# Substitutions in a minibinder against an Acidipropionibacterium phosphatase-domain protein

The target is a phosphotyrosine protein phosphatase I domain-containing protein from Acidipropionibacterium.

Target sequence: MTFTIHFVCTANICRSAYAGLRAPTVLGRGFDCSSSGIQARPGLPMDPQMAAQLRTRGIRAGGHLSRPTAAGDVREADLVLTMASWHRTLILEEWPEAVTRVFTLPQFVASARSTPLAEAGTSRGGIIGSAYRHRVPARSVGDVTDPYGRGPEAAGACALTLDKLLIELDDLLTPPRPPRRAAD

Starting binder, 72 residues: MITKRFDLPNGKKVIVKIEYVSPPPPAILILLRNDNGDDDNHEGFKADDILVPKKDFPKVDLLGLAEAFAAA

Predicted structure:
């Protein structure tokens, strides 16, 4: 059974578009990743500077088209990860029943890390439920900054931030495995 | 969803939104956020959420929650 993750930002041309295409290369098989934007126009390609960041990682962005967040995206995903706190709040105002599985990406990482690791399970549903019960306020960990229109250095910084968060997400959602080398 | 707006003595404004949610057990989602009046400027955006068992919702002091939210 595939675990579904839906990434959300504003326009679905930078942050969530990058995360949706990058995440499968970090998380591997067993995950189905998608993205949308809470204020997206449909049919726009990925921002060229963010697409360049994907290319340096061996990933093609040519198939991405922006789309607005729909009810099916929120209701059918196992986990919804937004780039900013206000994205999360707008989703919850529209689809409040999703409250226990919608987080900002930084908030989810922090919340899941603050949970006792001996909580046992390899169950991803248990990890998400525990992250909600022990959630930190999204404002305490900050948002993923919008890189749009700020040049290639901002796009690069955004891509690095997202890569770090996706690696942490993988560590939190993947069954126990041998320790990696110590972080540099 | 029920929306209440609180204009607090310090000039801060808090929007409180309330919705019944399923699945079991029955619960009430209480969303709190500041009202900065600018949809295109999310600088200073602040929000919180509380999930309360339905049976406990009559005990909830919404003004008190709004005041605590604004003070934090």
């Amino acid at each position: 059974m595939t675990f579904t993750i839906h990434f959300v930002c504003t326009a679905n041309i930078c942050r969530s578009a990058y995360a949706g295409l990058r995440a499968p290369t970090v998380l591997g098989r067993g995950f189905d990743c998608s993205s949308s934007g809470i204020q997206a126009r449909p049919g726009l390609p990925m921002d060229p500077q963010m697409a360049a960041q994907l290319r340096t990682r061996g990933i093609r962005a040519g198939g991405h088209l922006s789309r607005p967040t729909a009810a099916g995206d929120v209701r059918e995903a196992d986990l919804v990860l937004t780039m900013a706190s206000w994205h999360r709040t707008l989703i919850l105002e529209e689809w409040p029943e999703a409250v226990t599985r919608v987080f900002t990406l930084p908030q989810f990482v922090a919340s899941a890390r603050s949970t006792p690791l001996a909580e046992a399970g390899t169950s991803r549903g248990g990890i998400i439920g525990s992250a909600y019960r022990h959630r930190v306020p999204a404002r305490s960990v900050g948002d993923v900054t919008d890189p749009y229109g700020r040049g290639p250095e901002a796009a690069g910084a955004c891509a690095l931030t997202l890569d770090k968060l996706l690696i942490e997400l993988d560590d939190l959602l993947t069954p126990p495995r041998p320790p990696r080398r110590a972080a540099d | 969803m029920i929306t209440k707006r609180f204009d607090l003595p310090n000039g801060k404004k808090v929007i409180v939104k309330i919705e019944y949610v399923s699945p079991p057990p029955p619960a009430i989602l209480i969303l709190l956020r500041n009202d900065n009046g600018d949809d295109d400027n999310h600088e200073g955006f602040k929000a919180d959420d509380i999930l309360v068992p339905k049976k406990d919702f009559p005990k909830v002091d919404l003004l008190g929650l709004a005041e605590a939210f604004a003070a934090a």

The site is mostly helical. On the target, Trp86, Leu92, Pro96, Val99 and Tyr132 offer nonpolar surface, Glu93 and Glu97 are acidic, and Arg88, Arg135 and Arg139 are basic. The binder meets them with three strands and nearby loops.

All structures and binding outcomes here come from computation, not experiment. Each variant is compared with the parent sequence, meaning the best design up to that point.

## 1. Leu31Lys and Leu51Tyr

Binder Leu31, on strand 3, rests against target Leu92 and Glu93, while binder Leu51, on strand 4, contacts target Val99 and Tyr132. With both substitutions introduced, predicted affinity falls steeply.

No reliable bound structure emerges. A charge beside target Leu92 or a bulky ring beside Val99 could each disrupt packing, and this variant cannot separate them.

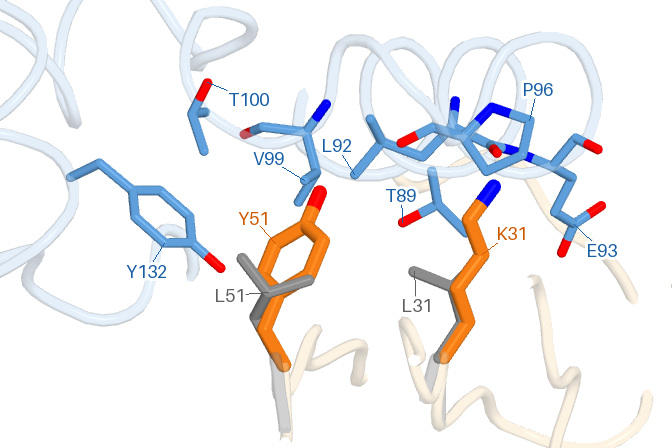
Leu31Lys and Leu51Tyr overlaid on the parent pose near target Leu92, Glu93, Val99 and Tyr132, with old side chains gray, new ones orange and target residues blue. The close-ups each come from a single predicted structure, whose polar contacts are dashed; the description keeps to bonds found in a majority of the models.

## 2. Ala47Leu

Binder Ala47, on strand 4, only grazes target Ser85, Thr89 and Arg139. The bottom line on Ala47Leu is much poorer predicted binding.

The variant cannot be placed on the target with confidence. A lightly contacting alanine may look like an opening for a larger residue, but here there is probably too little room.

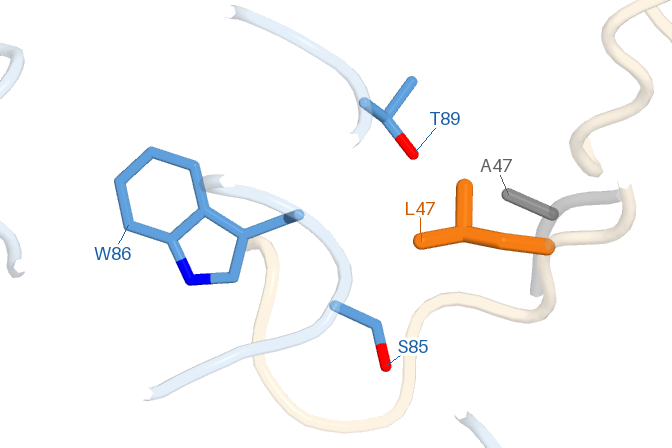
Ala47Leu beside target Ser85, Trp86 and Thr89.

## 3. Leu29Asp

Binder Leu29, on strand 3, lies against target Pro96 and Val99. In this binder, Leu29Asp is predicted to reduce binding sharply.

No dependable pose is found. Aspartate would likely have to shed water against nonpolar side chains that offer no compensating charge or hydrogen bond.

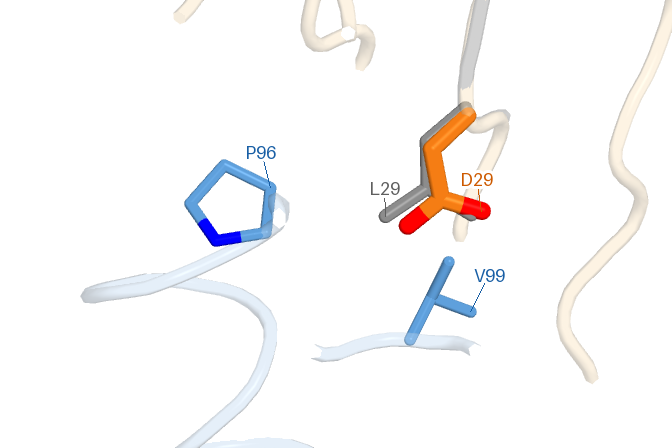
Leu29Asp overlaid on the parent pose beside target Pro96 and Val99.

## 4. Ala47Gln and Asp49Met

Binder Ala47 sits at the edge of contact with target Ser85, Thr89 and Arg139. Binder Asp49, also on strand 4, forms salt bridges with target Arg88 and Arg135, a hydrogen bond to Tyr132 and a backbone hydrogen bond to Arg135. Introducing this pair greatly lowers computed affinity.

The binding mode becomes uncertain. Methionine cannot replace the salt bridges, and glutamine may crowd position 47 as leucine seems to, so either could be responsible.

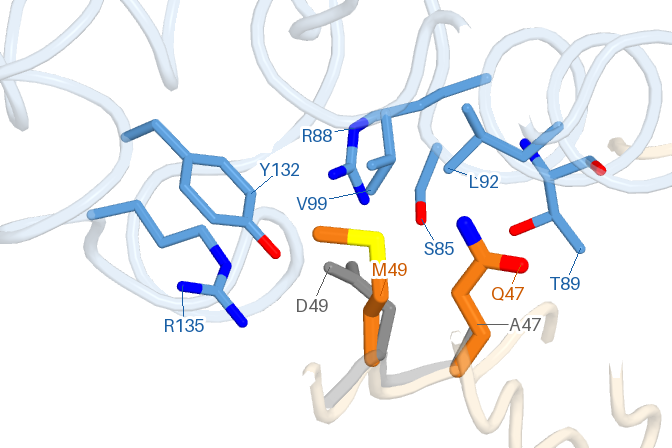
Ala47Gln and Asp49Met overlaid on the parent pose near target Ser85, Arg88, Thr89, Tyr132 and Arg135.

## 5. Glu19Phe

Binder Glu19, on strand 2, touches target Pro96. For Glu19Phe, the prediction is improved binding relative to the parent sequence.

Phe19 covers both Pro96 and Glu93 of the target. Elsewhere, binder Met1 leaves those residues and binder Asp48 gains a salt bridge with target Arg139. A ring plausibly suits the proline surface better than a carboxylate, and the substitution also removes negative charge near the target's glutamates. This variant becomes the parent sequence.

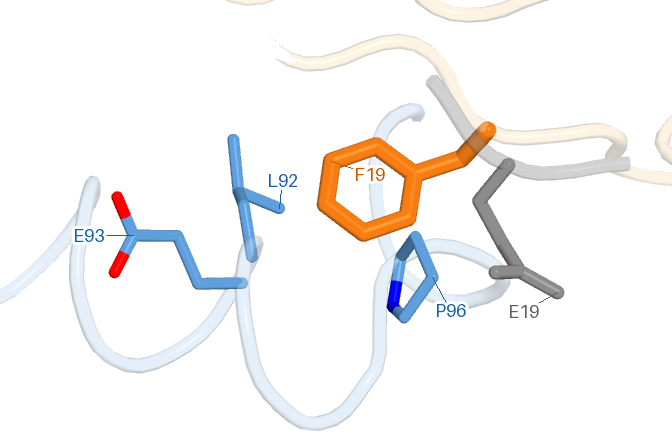
Glu19Phe beside target Leu92, Glu93 and Pro96.

## 6. Phe45Ala

Binder Phe45, in a loop, leans on target Ser85, Trp86 and Thr89. Between the parent sequence and the Phe45Ala variant, neither is clearly the better predicted binder.

Ala45 reaches only Trp86. Binder His42 loses that tryptophan, Val21 loses target Glu97, and Asp49 loses its backbone hydrogen bond. Meanwhile, binder Val21, Pro23 and Leu29 pick up target Val99, Thr100 and Leu92, respectively, which may offset the losses. The parent sequence keeps Phe45.

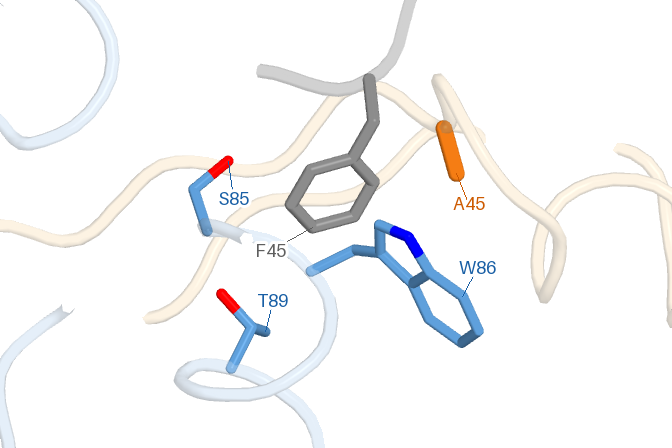
Phe45Ala beside target Ser85, Trp86 and Thr89.

## 7. Leu51Phe

Binder Leu51 nestles against target Val99 and Tyr132. With Leu51Phe introduced, modelled affinity drops heavily.

Phe51 retains Tyr132 but loses Val99. Although binder Arg33 gains packing against target Glu93, binder Val21 parts from target Glu97, binder Leu29 parts from target Pro96, and Asp49 loses its backbone hydrogen bond. The rigid ring seems to push the surrounding interface out of place, so being hydrophobic is not enough here.

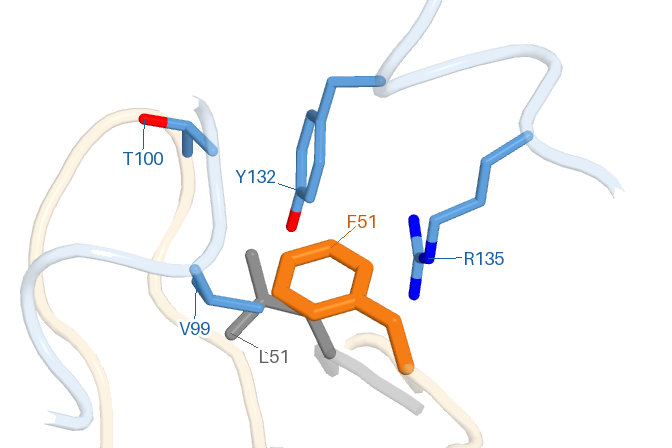
Leu51Phe among target Val99, Thr100, Tyr132 and Arg135.

## 8. Phe19Lys and Arg33Pro

Binder Phe19 covers target Glu93 and Pro96, and binder Arg33, on strand 3, forms a salt bridge with that glutamate. The verdict on this pair is far poorer predicted binding.

No credible complex is obtained. Lysine gives up the ring, while proline removes the salt bridge and, lacking a backbone NH, may distort the strand. Their separate effects are unknown.

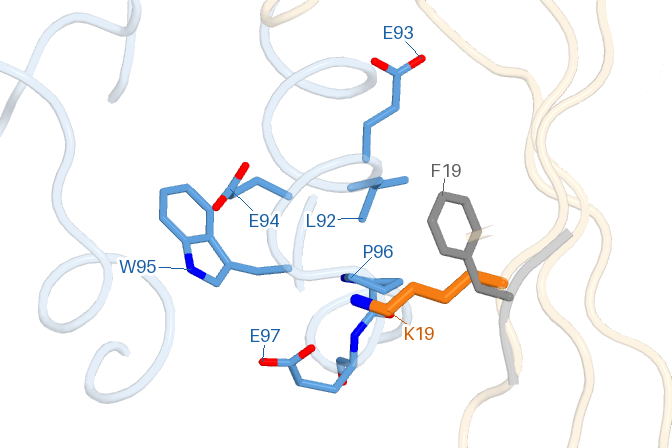
Phe19Lys overlaid on the parent pose beside the target stretch from Leu92 to Glu97.

## 9. Leu31Val

In the current parent sequence, binder Leu31 contacts target Thr89 and Glu93. Here, Leu31Val is expected to reduce binding severely.

Even this conservative change leaves the pose unresolved. Valine is shorter and branches closer to the backbone, so it probably cannot reach the target helix as leucine does.

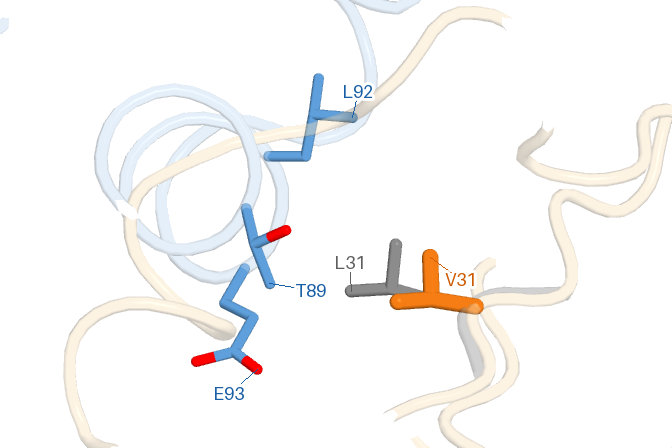
Leu31Val overlaid on the parent pose near target Thr89, Leu92 and Glu93.

## 10. Phe19Tyr and Lys46Arg

Binder Phe19 sits over target Glu93 and Pro96, while binder Lys46, on strand 4, just brushes target Arg139. Introducing both substitutions keeps predicted affinity about the same.

Tyr19 preserves the ring's contacts. Arg46 presses against target Arg139, bringing like charges together, and binder Asp48 loses its salt bridge to that residue. Both substitutions may be harmless, or their effects may cancel. Neither is carried forward.

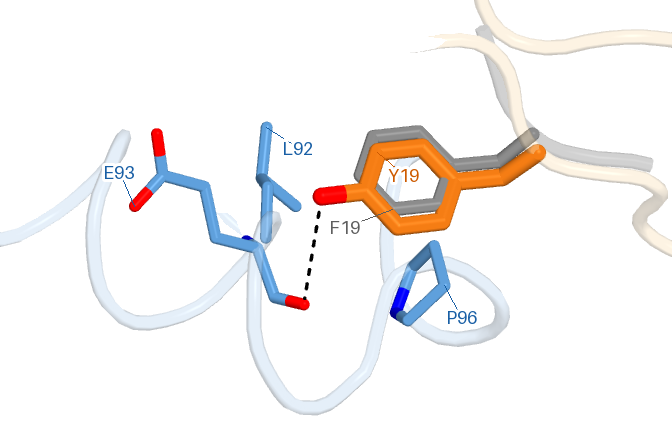
Phe19Tyr beside target Leu92, Glu93 and Pro96.

## 11. Val21Ile and Arg33Tyr

Binder Val21, on strand 2, contacts target Pro96 and Glu97, and binder Arg33 pairs with target Glu93. The computed call for this pair is stronger binding than the parent sequence.

Ile21 keeps the same partners with a slightly larger side chain. Tyr33 lies against target Thr89 and Glu93 and hydrogen bonds to the glutamate. Binder Leu31 loses Glu93, and the Asp48 salt bridge disappears. Added packing may outweigh the lost charge pairs, though neither substitution can be credited alone. Both enter the parent sequence.

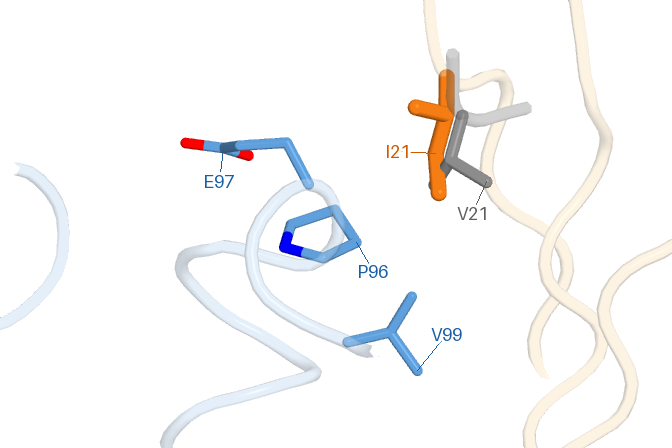
Val21Ile beside target Pro96, Glu97 and Val99.

## 12. Ala27Arg

Binder Ala27, on strand 3, has no persistent contact with the target. Of the parent sequence and the Ala27Arg variant, the better predicted binder is the variant.

Arg27 makes no lasting contact either, and binder Tyr33 loses its packing against target Glu93 while keeping the hydrogen bond. The contacts do not explain the gain. Arg27 is carried forward.

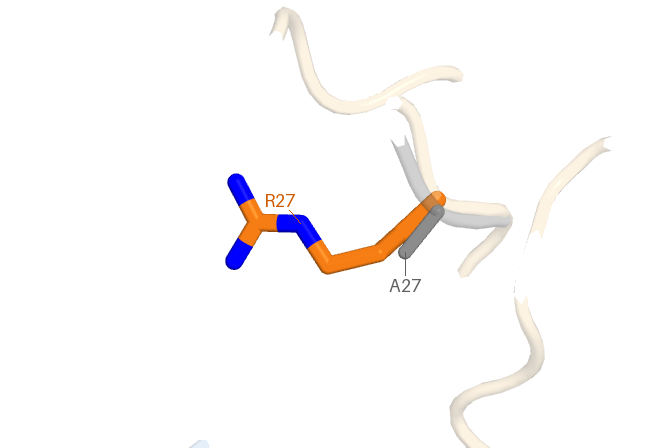
Ala27Arg, with no target residue close enough to be drawn.

## 13. Phe19Leu

Binder Phe19 spans target Glu93 and Pro96. With Phe19Leu introduced, predicted affinity holds roughly steady.

Leu19 touches only Pro96, while binder Leu31 regains Glu93. This suggests that nonpolar cover for the proline matters more than an aromatic ring as such. The parent sequence retains Phe19.

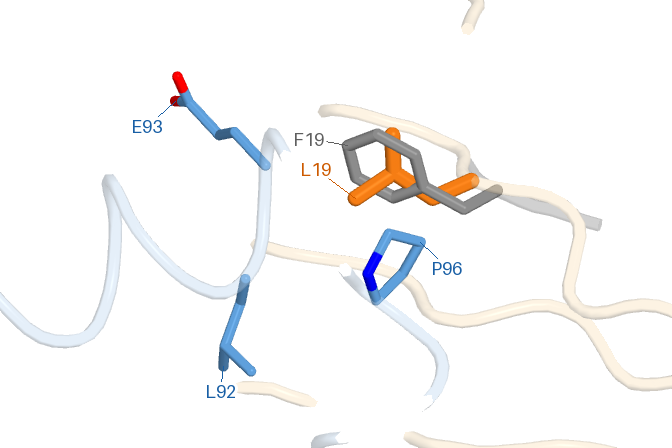
Phe19Leu beside target Leu92, Glu93 and Pro96.

## 14. Phe19Met and Ile21Glu

Binder Phe19 and Ile21 flank target Pro96, with Phe19 also touching Glu93 and Ile21 touching Glu97. The upshot of these substitutions is much weaker predicted binding.

Met19 keeps the phenylalanine's partners, whereas Glu21 holds no stable contact. Glutamate is the likelier cause, since it removes nonpolar packing and brings negative charge toward target Glu97, but it is not tested alone.

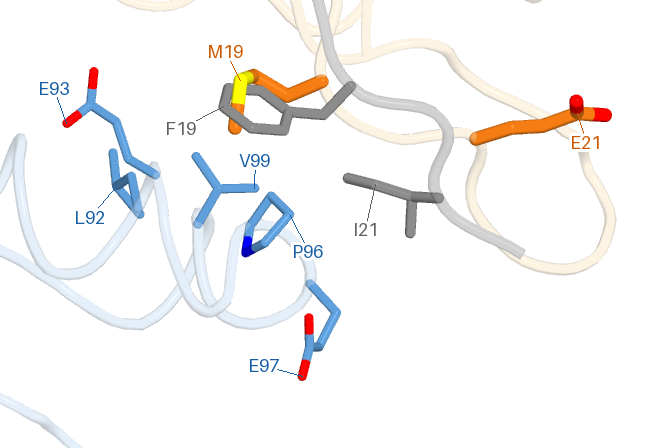
Phe19Met and Ile21Glu near target Glu93, Pro96, Glu97 and Val99.

## 15. Lys46Asp and Asp49Tyr

Binder Lys46 lies against target Arg139 despite their like charges, and binder Asp49 ties together target Arg88, Tyr132 and Arg135. In this binder, the pair is predicted to reduce binding.

Asp46 gains a salt bridge with Arg139. Tyr49 contacts target Leu92, Val99, Tyr132 and Arg135 and hydrogen bonds to Arg135, but the salt bridges at this position are gone. Binder Ala47 gains a backbone hydrogen bond to target Arg88, and binder Leu31 loses target Leu92. The new contacts probably fail to repay the loss of Asp49's charge pairing, although the two substitutions are not separated. Neither is kept.

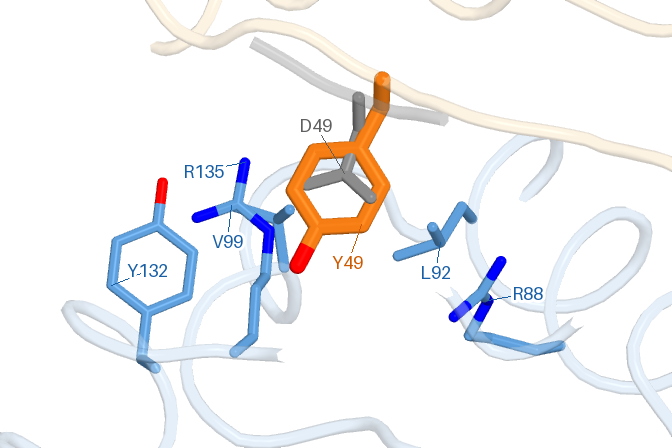
Asp49Tyr among target Arg88, Leu92, Val99, Tyr132 and Arg135.

## The final design

The best design overall is variant 12, which carries Glu19Phe, Val21Ile, Ala27Arg and Arg33Tyr. It is predicted to bind far better than the starting binder, with a confidently modelled interface.

Final sequence: MITKRFDLPNGKKVIVKIFYISPPPPRILILLYNDNGDDDNHEGFKADDILVPKKDFPKVDLLGLAEAFAAA

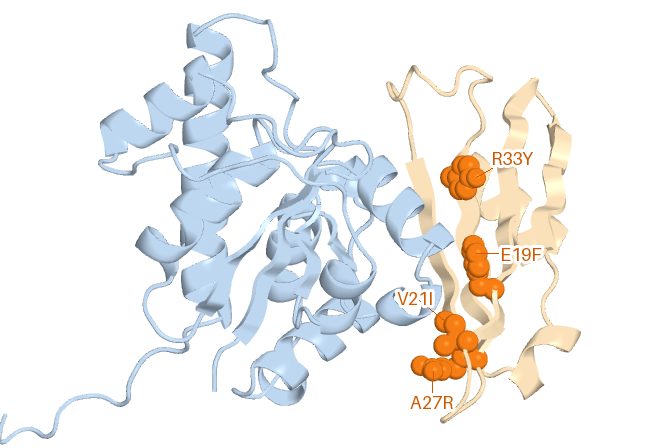
The final complex, with the target pale blue, the binder pale orange and side chains that differ from the start as orange spheres.

## What this target wants from a binder

The predictions favor nonpolar cover over target Pro96 and Val99. Binder position 19 does well with phenylalanine or leucine, and with tyrosine in a paired change. Position 21 suits isoleucine or valine. Positions 29, 31 and 51 favor leucine, and shape appears to matter, since both Leu31Val and Leu51Phe are computed to be very costly.

Around that patch, the favored design meets target Glu93 with a salt bridge from binder Lys17 and a hydrogen bond from Tyr33. Binder Asp49 pairs with target Arg88 and Arg135, and both variants that replace it fare worse, though each carries another change. Binder Phe45 tolerates trimming to alanine, and Arg27 is favored for reasons the contacts leave open.

The predictions argue against acidic residues at binder position 29 and probably 21, larger side chains at 47 and aromatic rings at 51. Lysine at 31 and proline at 33 are also suspect, though both appear only in paired substitutions.